The target is Killer protein from Alphaproteobacteria.

Target sequence: MIKSFRDKRTAALAEGTAPKGVSTDIARRAVVKLFLIDTATRIEDLRVPPGNELEKLKGDRAGQHSIRVNRQWRICFVWRDGDAYETELVDYHS

Starting nanobody, numbered sequentially along the chain: QVQLQESGGGLVQAGGSLRLSCAASGRTYRIKSMGWFRQAPGKEREFVATVFWRYGVIVYADFVKGRFTLSRDNAKNMVYLQMNSLKPEDTAVYYCGAKGPGPGGPYRPGKFYWGQGTQVTVSS

Backbone model:
Amino acid sequence: MIKSFRDKRTAALAEGTAPKGVSTDIARRAVVKLFLIDTATRIEDLRVPPGNELEKLKGDRAGQHSIRVNRQWRICFVWRDGDAYETELVDYHS
Amino acid sequence: QVQLQESGGGLVQAGGSLRLSCAASGRTYRIKSMGWFRQAPGKEREFVATVFWRYGVIVYADFVKGRFTLSRDNAKNMVYLQMNSLKPEDTAVYYCGAKGPGPGGPYRPGKFYWGQGTQVTVSS
Repeated sequence: MIKSFRDKRTAALAEGTAPKGVSTDIARRAVVKLFLIDTATRIEDLRVPPGNELEKLKGDRAGQHSIRVNRQWRICFVWRDGDAYETELVDYHS
Repeated sequence: QVQLQESGGGLVQAGGSLRLSCAASGRTYRIKSMGWFRQAPGKEREFVATVFWRYGVIVYADFVKGRFTLSRDNAKNMVYLQMNSLKPEDTAVYYCGAKGPGPGGPYRPGKFYWGQGTQVTVSS
């Protein structure tokens, strides 16, 4: 379950609203991914579908996980005791 | 602020079909998503299907595998769950759930509103 968001944009996306600075295509994909995080009870649940490309992050984001929205965007979050914290839609430039 | 009422549950043989309905009333403009969850005895409530009304995006739980179809009637503030190829493992109380803005502010998750539930029983 998602317990907190890093920013207002990600929180709005999780509720299915359209924040500024996010295209409709990205918003449609992100709302699905955020919903998967919100309904997951174990981090391993997020390995499905495999297109999530679940990753444990390193460096500046050590302690976080991410799942893929598309080639450019990922959702990052801290997973703790079955819940997600500091959930954030992030531009990865890839 | 928002009230949800389910209908359409009942007893059906394995392989059969049922159609669940959920009607929303009250401050329905606050609803951003609406859908279905289920709870079998001794189990936690699990997600089944939901629609995000702004984008028209429908999300299904993996176990659905095309057996259930979610649809909506925006004019009547209703969602429907067409359940086909029912199995005994689908036996549960089915809850309509809607999500909208919560009391915790913009950095906190929204609030779920729940109906009373409708019993679905699939016999072998």

All structures and outcomes here are computed predictions, not laboratory measurements.

The first variant changes the binder's V to F at position 59 (CDR2), G to Y at 100 and P to V at 109 (both CDR3). V59 contacts target V32, G100 grazes target E15, and P109 rests against target I2 and K3. The modelled interface is plausibly less stable, and the starting design remains the template. No reliable pose emerges, so crowding by the new aromatic rings is only a conjecture.

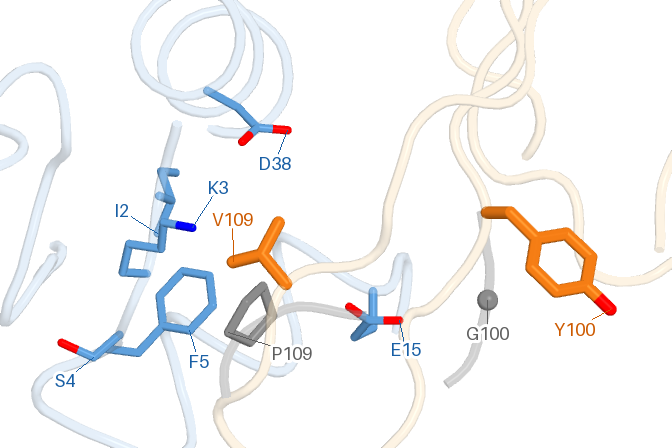
P to V at 109 and G to Y at 100 near target I2, K3 and E15, with old side chains gray, new ones orange and target residues blue. Only one of the repeated predictions is pictured each time, with dashes for its possible hydrogen bonds; a bond that most other predictions lack is treated as absent in the text.

The next variant changes only P to D at position 109, beside target I2 and K3. Predicted affinity is reduced, and the mutation is dropped. The binder cannot be placed with confidence. Aspartate may be a poor substitute because it is charged and lacks proline's rigid, nonpolar ring.

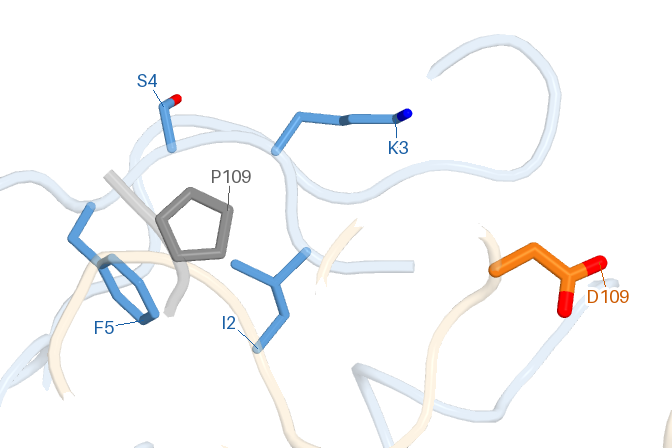
P to D at 109, overlaid on the template's pose, with target I2 to F5.

Y to K at position 107 replaces a CDR3 residue that lies along target R6, D7 and K8 and forms a backbone hydrogen bond with target F5. The mutation has essentially no effect on predicted binding and is not kept. Lysine retains only the D7 contact, suggesting that the aromatic ring is dispensable.

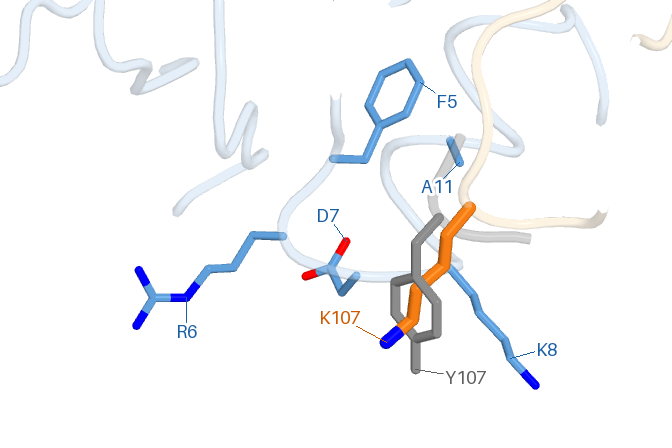
Y to K at 107, with target F5 to K8 and A11.

Another variant combines Y to F at position 55 (CDR2), Y to F at 107 and G to M at 110 (CDR3). Y55 contacts target G16, A18, A27 and R28 and hydrogen-bonds to the backbone of T17 and A18. Y107 lies along target F5 to K8, and G110 brushes target E15. The computed interface is plausibly less stable, so the template stands. Without a dependable pose, the loss cannot be traced to any one mutation.

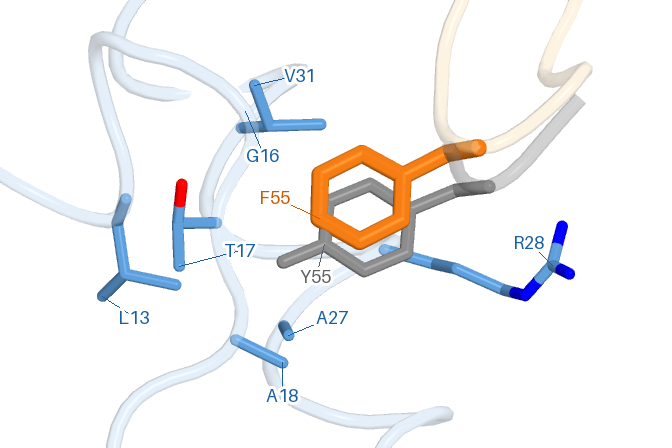
Y to F at 55, with target L13, G16 to A18, A27, R28 and V31.

F to L at position 52 alters a CDR2 residue that sits against V31 and F35 on a target helix. Predicted affinity improves, and this variant becomes the template. Leucine keeps those contacts and also reaches target V32. Binder K32 gains a salt bridge to target E15 and binder Y55 a hydrogen bond to the target L13 backbone, while binder R54 leaves target T17 and A18. The smaller, branched side chain probably fits this hydrophobic surface better and lets its neighbors resettle.

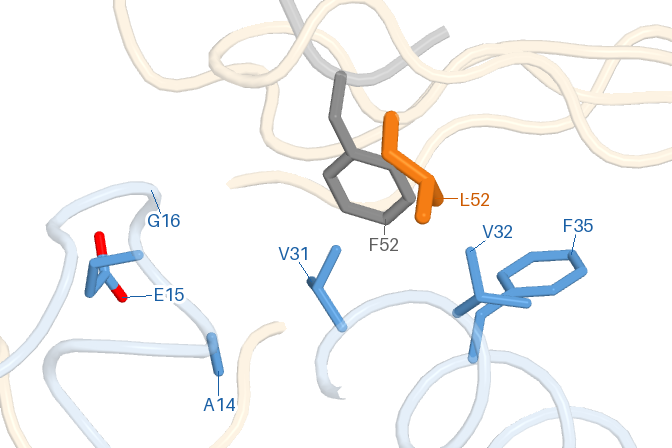
F to L at 52, with target V31, V32 and F35.

T to E at position 50 (CDR2) is paired with Y to H at 55. T50 touches target F35, while Y55 contacts target G16, A27, R28 and V31 and hydrogen-bonds to the backbone of L13 and T17. The pair severely impairs predicted binding and is discarded. No trustworthy pose results. A charge beside F35 or a smaller, more polar ring at 55 could each weaken hydrophobic packing.

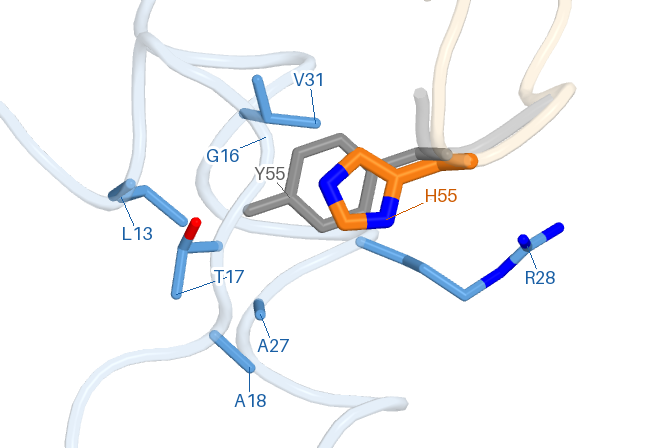
Y to H at 55, overlaid on the template's pose, with target L13, G16, T17, A27, R28 and V31.

K to R at position 32 (CDR1) comes with P to A at 106 (CDR3). K32 forms a salt bridge with target E15, which P106 only skims. The modelled interface is plausibly as stable as before, and neither mutation is kept. Arginine preserves the salt bridge and alanine makes no lasting contact, consistent with a conservative exchange at one site and little to lose at the other.

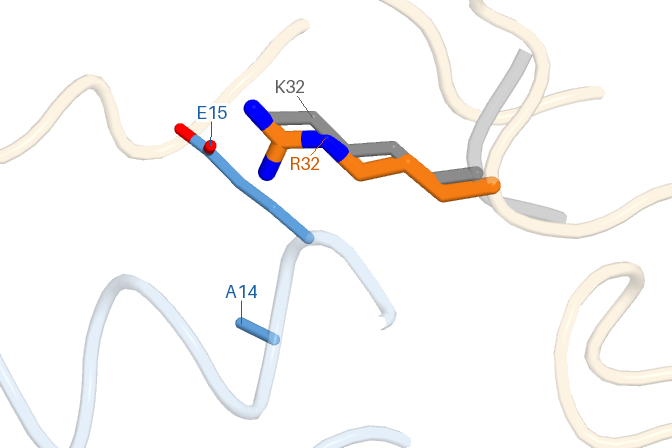
K to R at 32, with target A14 and E15.

The next variant carries K to V at position 32, R to K at 54 (CDR2) and Y to F at 55. K32 pairs with target E15, R54 touches target G16, and Y55 lies between target G16 and V31, hydrogen-bonded to the L13 and T17 backbone. Predicted affinity improves, and all three mutations enter the template. Valine still touches E15 without a salt bridge, and lysine stays on G16. Phenylalanine gives up the hydroxyl's hydrogen bonds but nestles among target L13, G16, A27, R28 and V31, keeping a backbone hydrogen bond to R28. The lost polar interactions appear dispensable, although no single mutation can be credited.

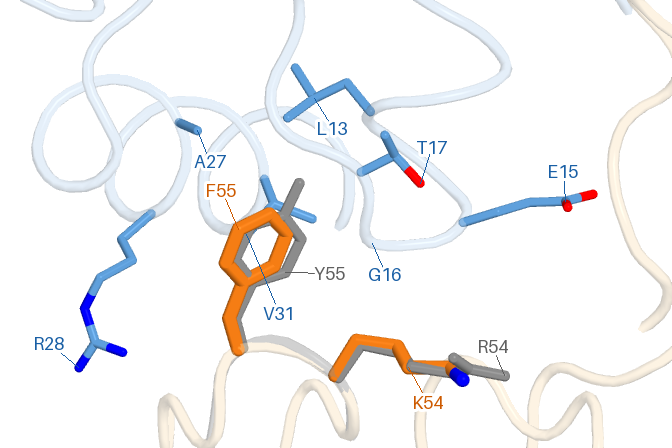
Y to F at 55 and R to K at 54, with target L13, G16, A27, R28 and V31.

In CDR3, G to R at position 102 is combined with Y to T at 107 and R to E at 108. G102 has no persistent contact, Y107 touches target D7 and K8, and R108 grazes target F5 and E15. Together they have no appreciable effect on predicted binding, and the template stands. Arginine reaches target A11 and forms a salt bridge with E15, threonine makes a backbone hydrogen bond with F5, and glutamate stays peripheral. The added contacts do not explain the flat result.

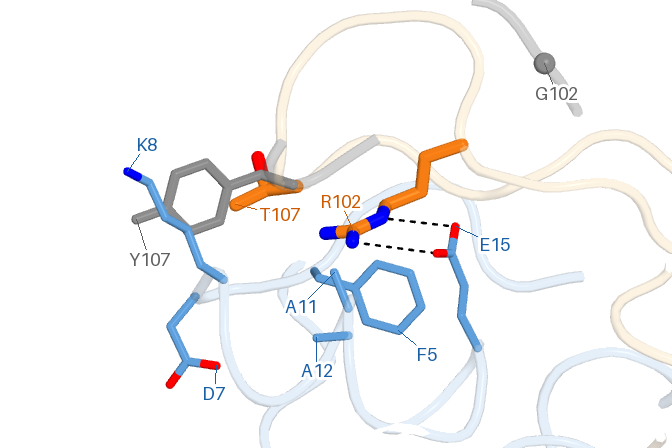
Y to T at 107 and G to R at 102, with target F5, D7, K8, A11 and E15.

Y to T at position 107 is next paired with F to W at 112 (CDR3). Y107 lies against target D7 and K8, and F112 against target M1 and D38. The predicted interface is plausibly far less stable, and the pair is rejected. The pose shifts: threonine moves to target D38 and T39, tryptophan has no stable contact, and binder F37 and F47 lose target T39 and F35, respectively. Disrupted framework packing may account for the loss.

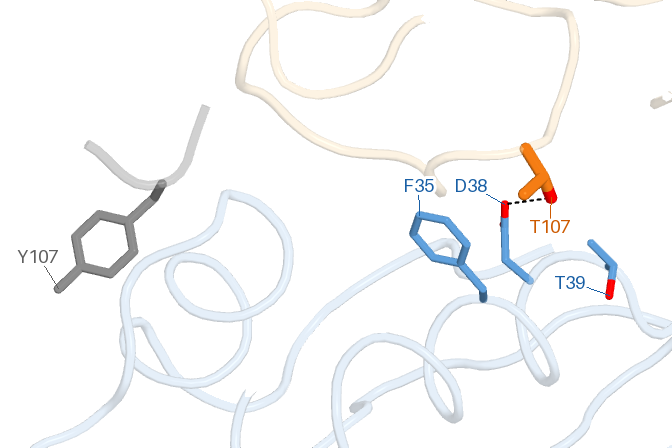
Y to T at 107, with the template overlaid on the variant's pose, near target F35, D38 and T39.

A related variant has Y to T at position 107, R to E at 108 and F to W at 112. The original residues touch target D7 and K8, skim F5 and E15, and contact M1 and D38, respectively. Predicted affinity is reduced, and the template is retained. The binder adopts a different pose in which none of the new residues holds a contact, suggesting that this combination unsettles CDR3.

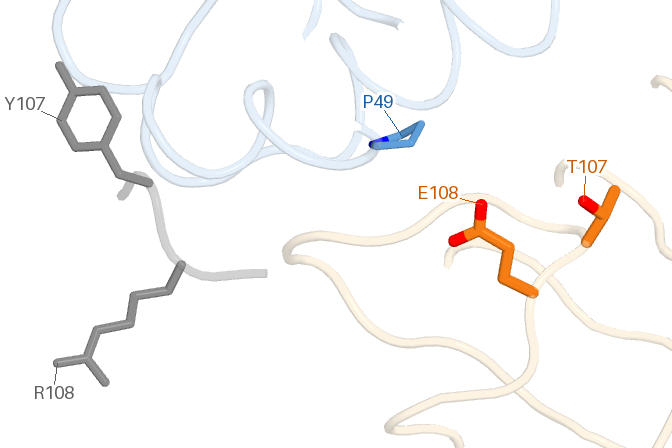
Y to T at 107 and R to E at 108, with the template overlaid on the variant's pose, near target P49.

F to W at position 112 is then made alone, at the contact with target M1 and D38. It has no evident effect on predicted binding and is not adopted. Tryptophan keeps these contacts, adds target F35 and T39, and hydrogen-bonds to D38. The larger ring thus seems tolerated in itself, so the preceding losses likely depend on the accompanying mutations.

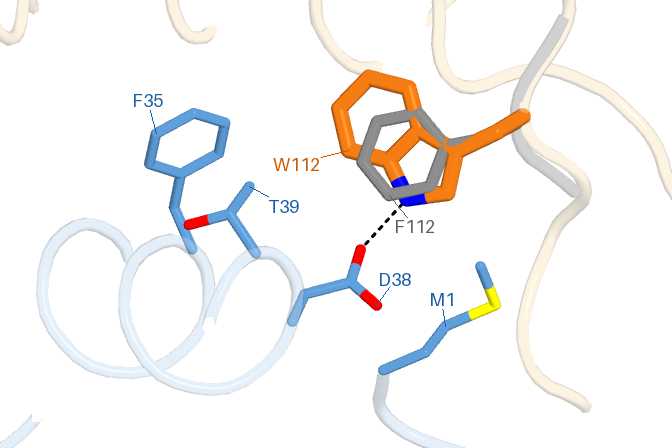
F to W at 112, with target M1, F35, D38 and T39.

Another variant joins F to I at position 55, Y to M at 107 and P to Q at 109. F55 occupies the site between target L13 and V31, Y107 touches target D7 and K8, and P109 contacts target I2, K3 and F5. The computed interface is plausibly much less stable, and the variant is set aside. Isoleucine reaches only V31, and binder K54 and V57 lose target G16 and R28. Methionine lies along F5, D7 and K8, while glutamine keeps I2 and hydrogen-bonds to target D38. The underfilled site at 55 is a likely cause, though the lost proline may contribute.

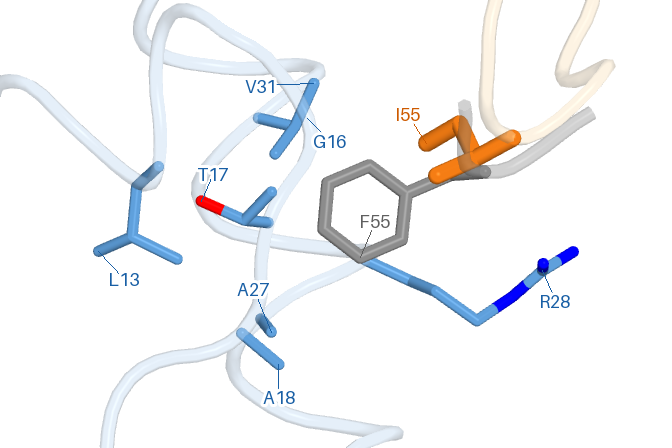
F to I at 55, with target L13, G16, A27, R28 and V31.

P to G at position 106 is combined with Y to T at 107. P106 has no consistent contact, and Y107 touches target D7 and K8. Predicted affinity improves, making this the template. Glycine only brushes target K8 and A11, while threonine lies against F5, D7 and K8 and forms a backbone hydrogen bond with F5. Binder G102 gains a backbone hydrogen bond to target E15, and binder V59 reaches target F35. Since T107 gives no gain in its other combinations, glycine's flexibility may help the loop settle, but neither mutation is tested alone.

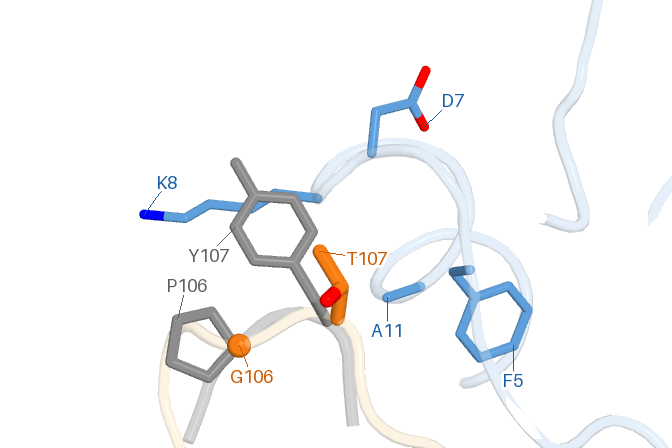
Y to T at 107 and P to G at 106, with target F5, D7, K8 and A11.

G to R at position 102 now replaces a glycine whose backbone hydrogen-bonds to target E15. The mutation impairs predicted binding and is dropped. Arginine keeps that bond, adds a salt bridge to E15 and touches target A11 and A12, so the contacts do not explain the decline. As in its earlier combination, this salt bridge brings no net benefit.

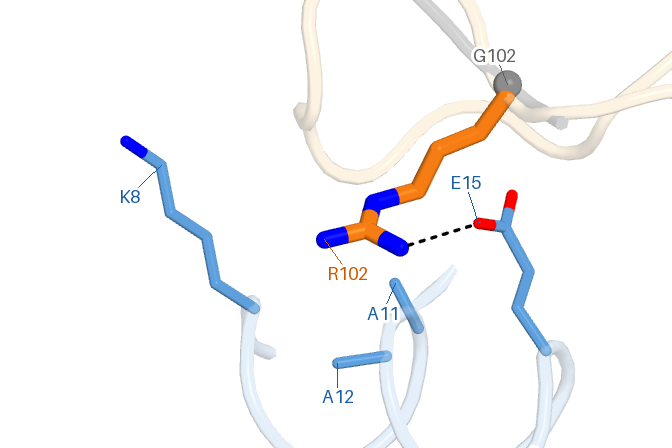
G to R at 102, with target K8, A11, A12 and E15.

V to M at position 32 is paired with P to Q at 109. Binder V32 touches target E15, and P109 rests against target K3 and F5. The modelled interface is plausibly less stable, and the template stands. Methionine moves to target A14, and glutamine hydrogen-bonds to the K3 backbone. Binder G102 and T107 lose their backbone hydrogen bonds to target E15 and F5. Proline may brace CDR3, although methionine could share responsibility.

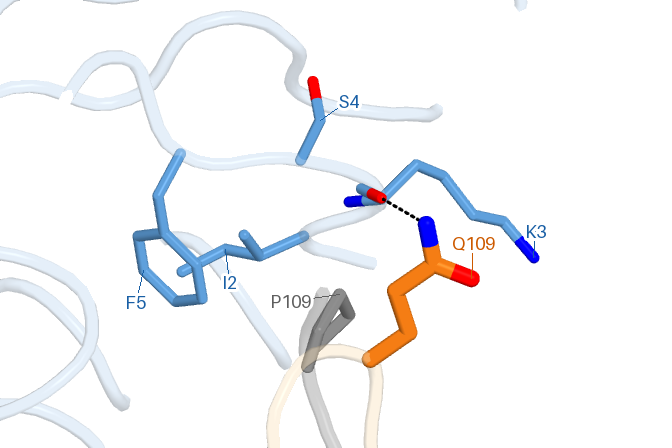
P to Q at 109, with target I2 to F5.

The best design carries V32, L52, K54, F55, G106 and T107 in place of the starting residues. Its predicted binding is far better than that of the starting nanobody, and its interface is modelled with confidence.

Final sequence: QVQLQESGGGLVQAGGSLRLSCAASGRTYRIVSMGWFRQAPGKEREFVATVLWKFGVIVYADFVKGRFTLSRDNAKNMVYLQMNSLKPEDTAVYYCGAKGPGPGGGTRPGKFYWGQGTQVTVSS

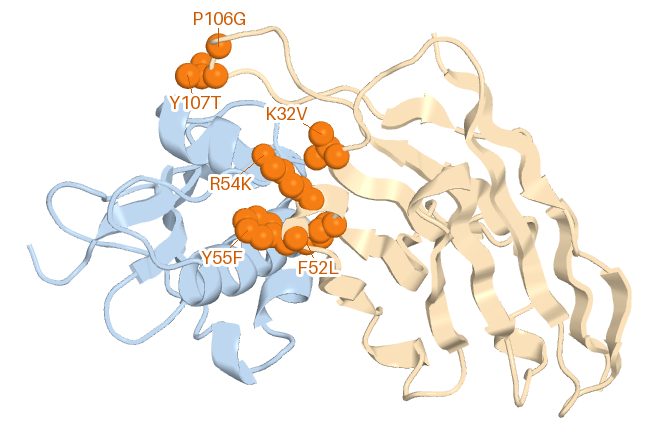
The final complex, with the target pale blue, the binder pale orange and side chains that differ from the start as orange spheres.

The predictions favor a largely hydrophobic surface against the target helix bearing V31, V32, F35 and T39, supplied by binder F37, F47, T50, L52, V57 and V59. Leucine is preferred to phenylalanine at 52, the only gain traced to a single mutation. Position 55 appears to need a large aromatic ring among target L13, G16, A27, R28 and V31, with no requirement for a hydroxyl.

In CDR3, the predictions favor glycine at 102, glycine at 106 together with threonine at 107, and proline at 109. This arrangement lets the backbone of binder G102, G105 and T107 hydrogen-bond to target E15, K8 and F5, respectively. Binder R30 and K99 form salt bridges with target E15 and D38, though neither is varied, and valine suffices at binder position 32.

The predictions argue against replacing P109, placing arginine at 102, or combining T107 with W112. With less certainty, because these mutations are never isolated, they also disfavor glutamate at 50 and histidine or isoleucine at 55. Extra contacts alone, as at 102 and 112, do not ensure better predicted binding.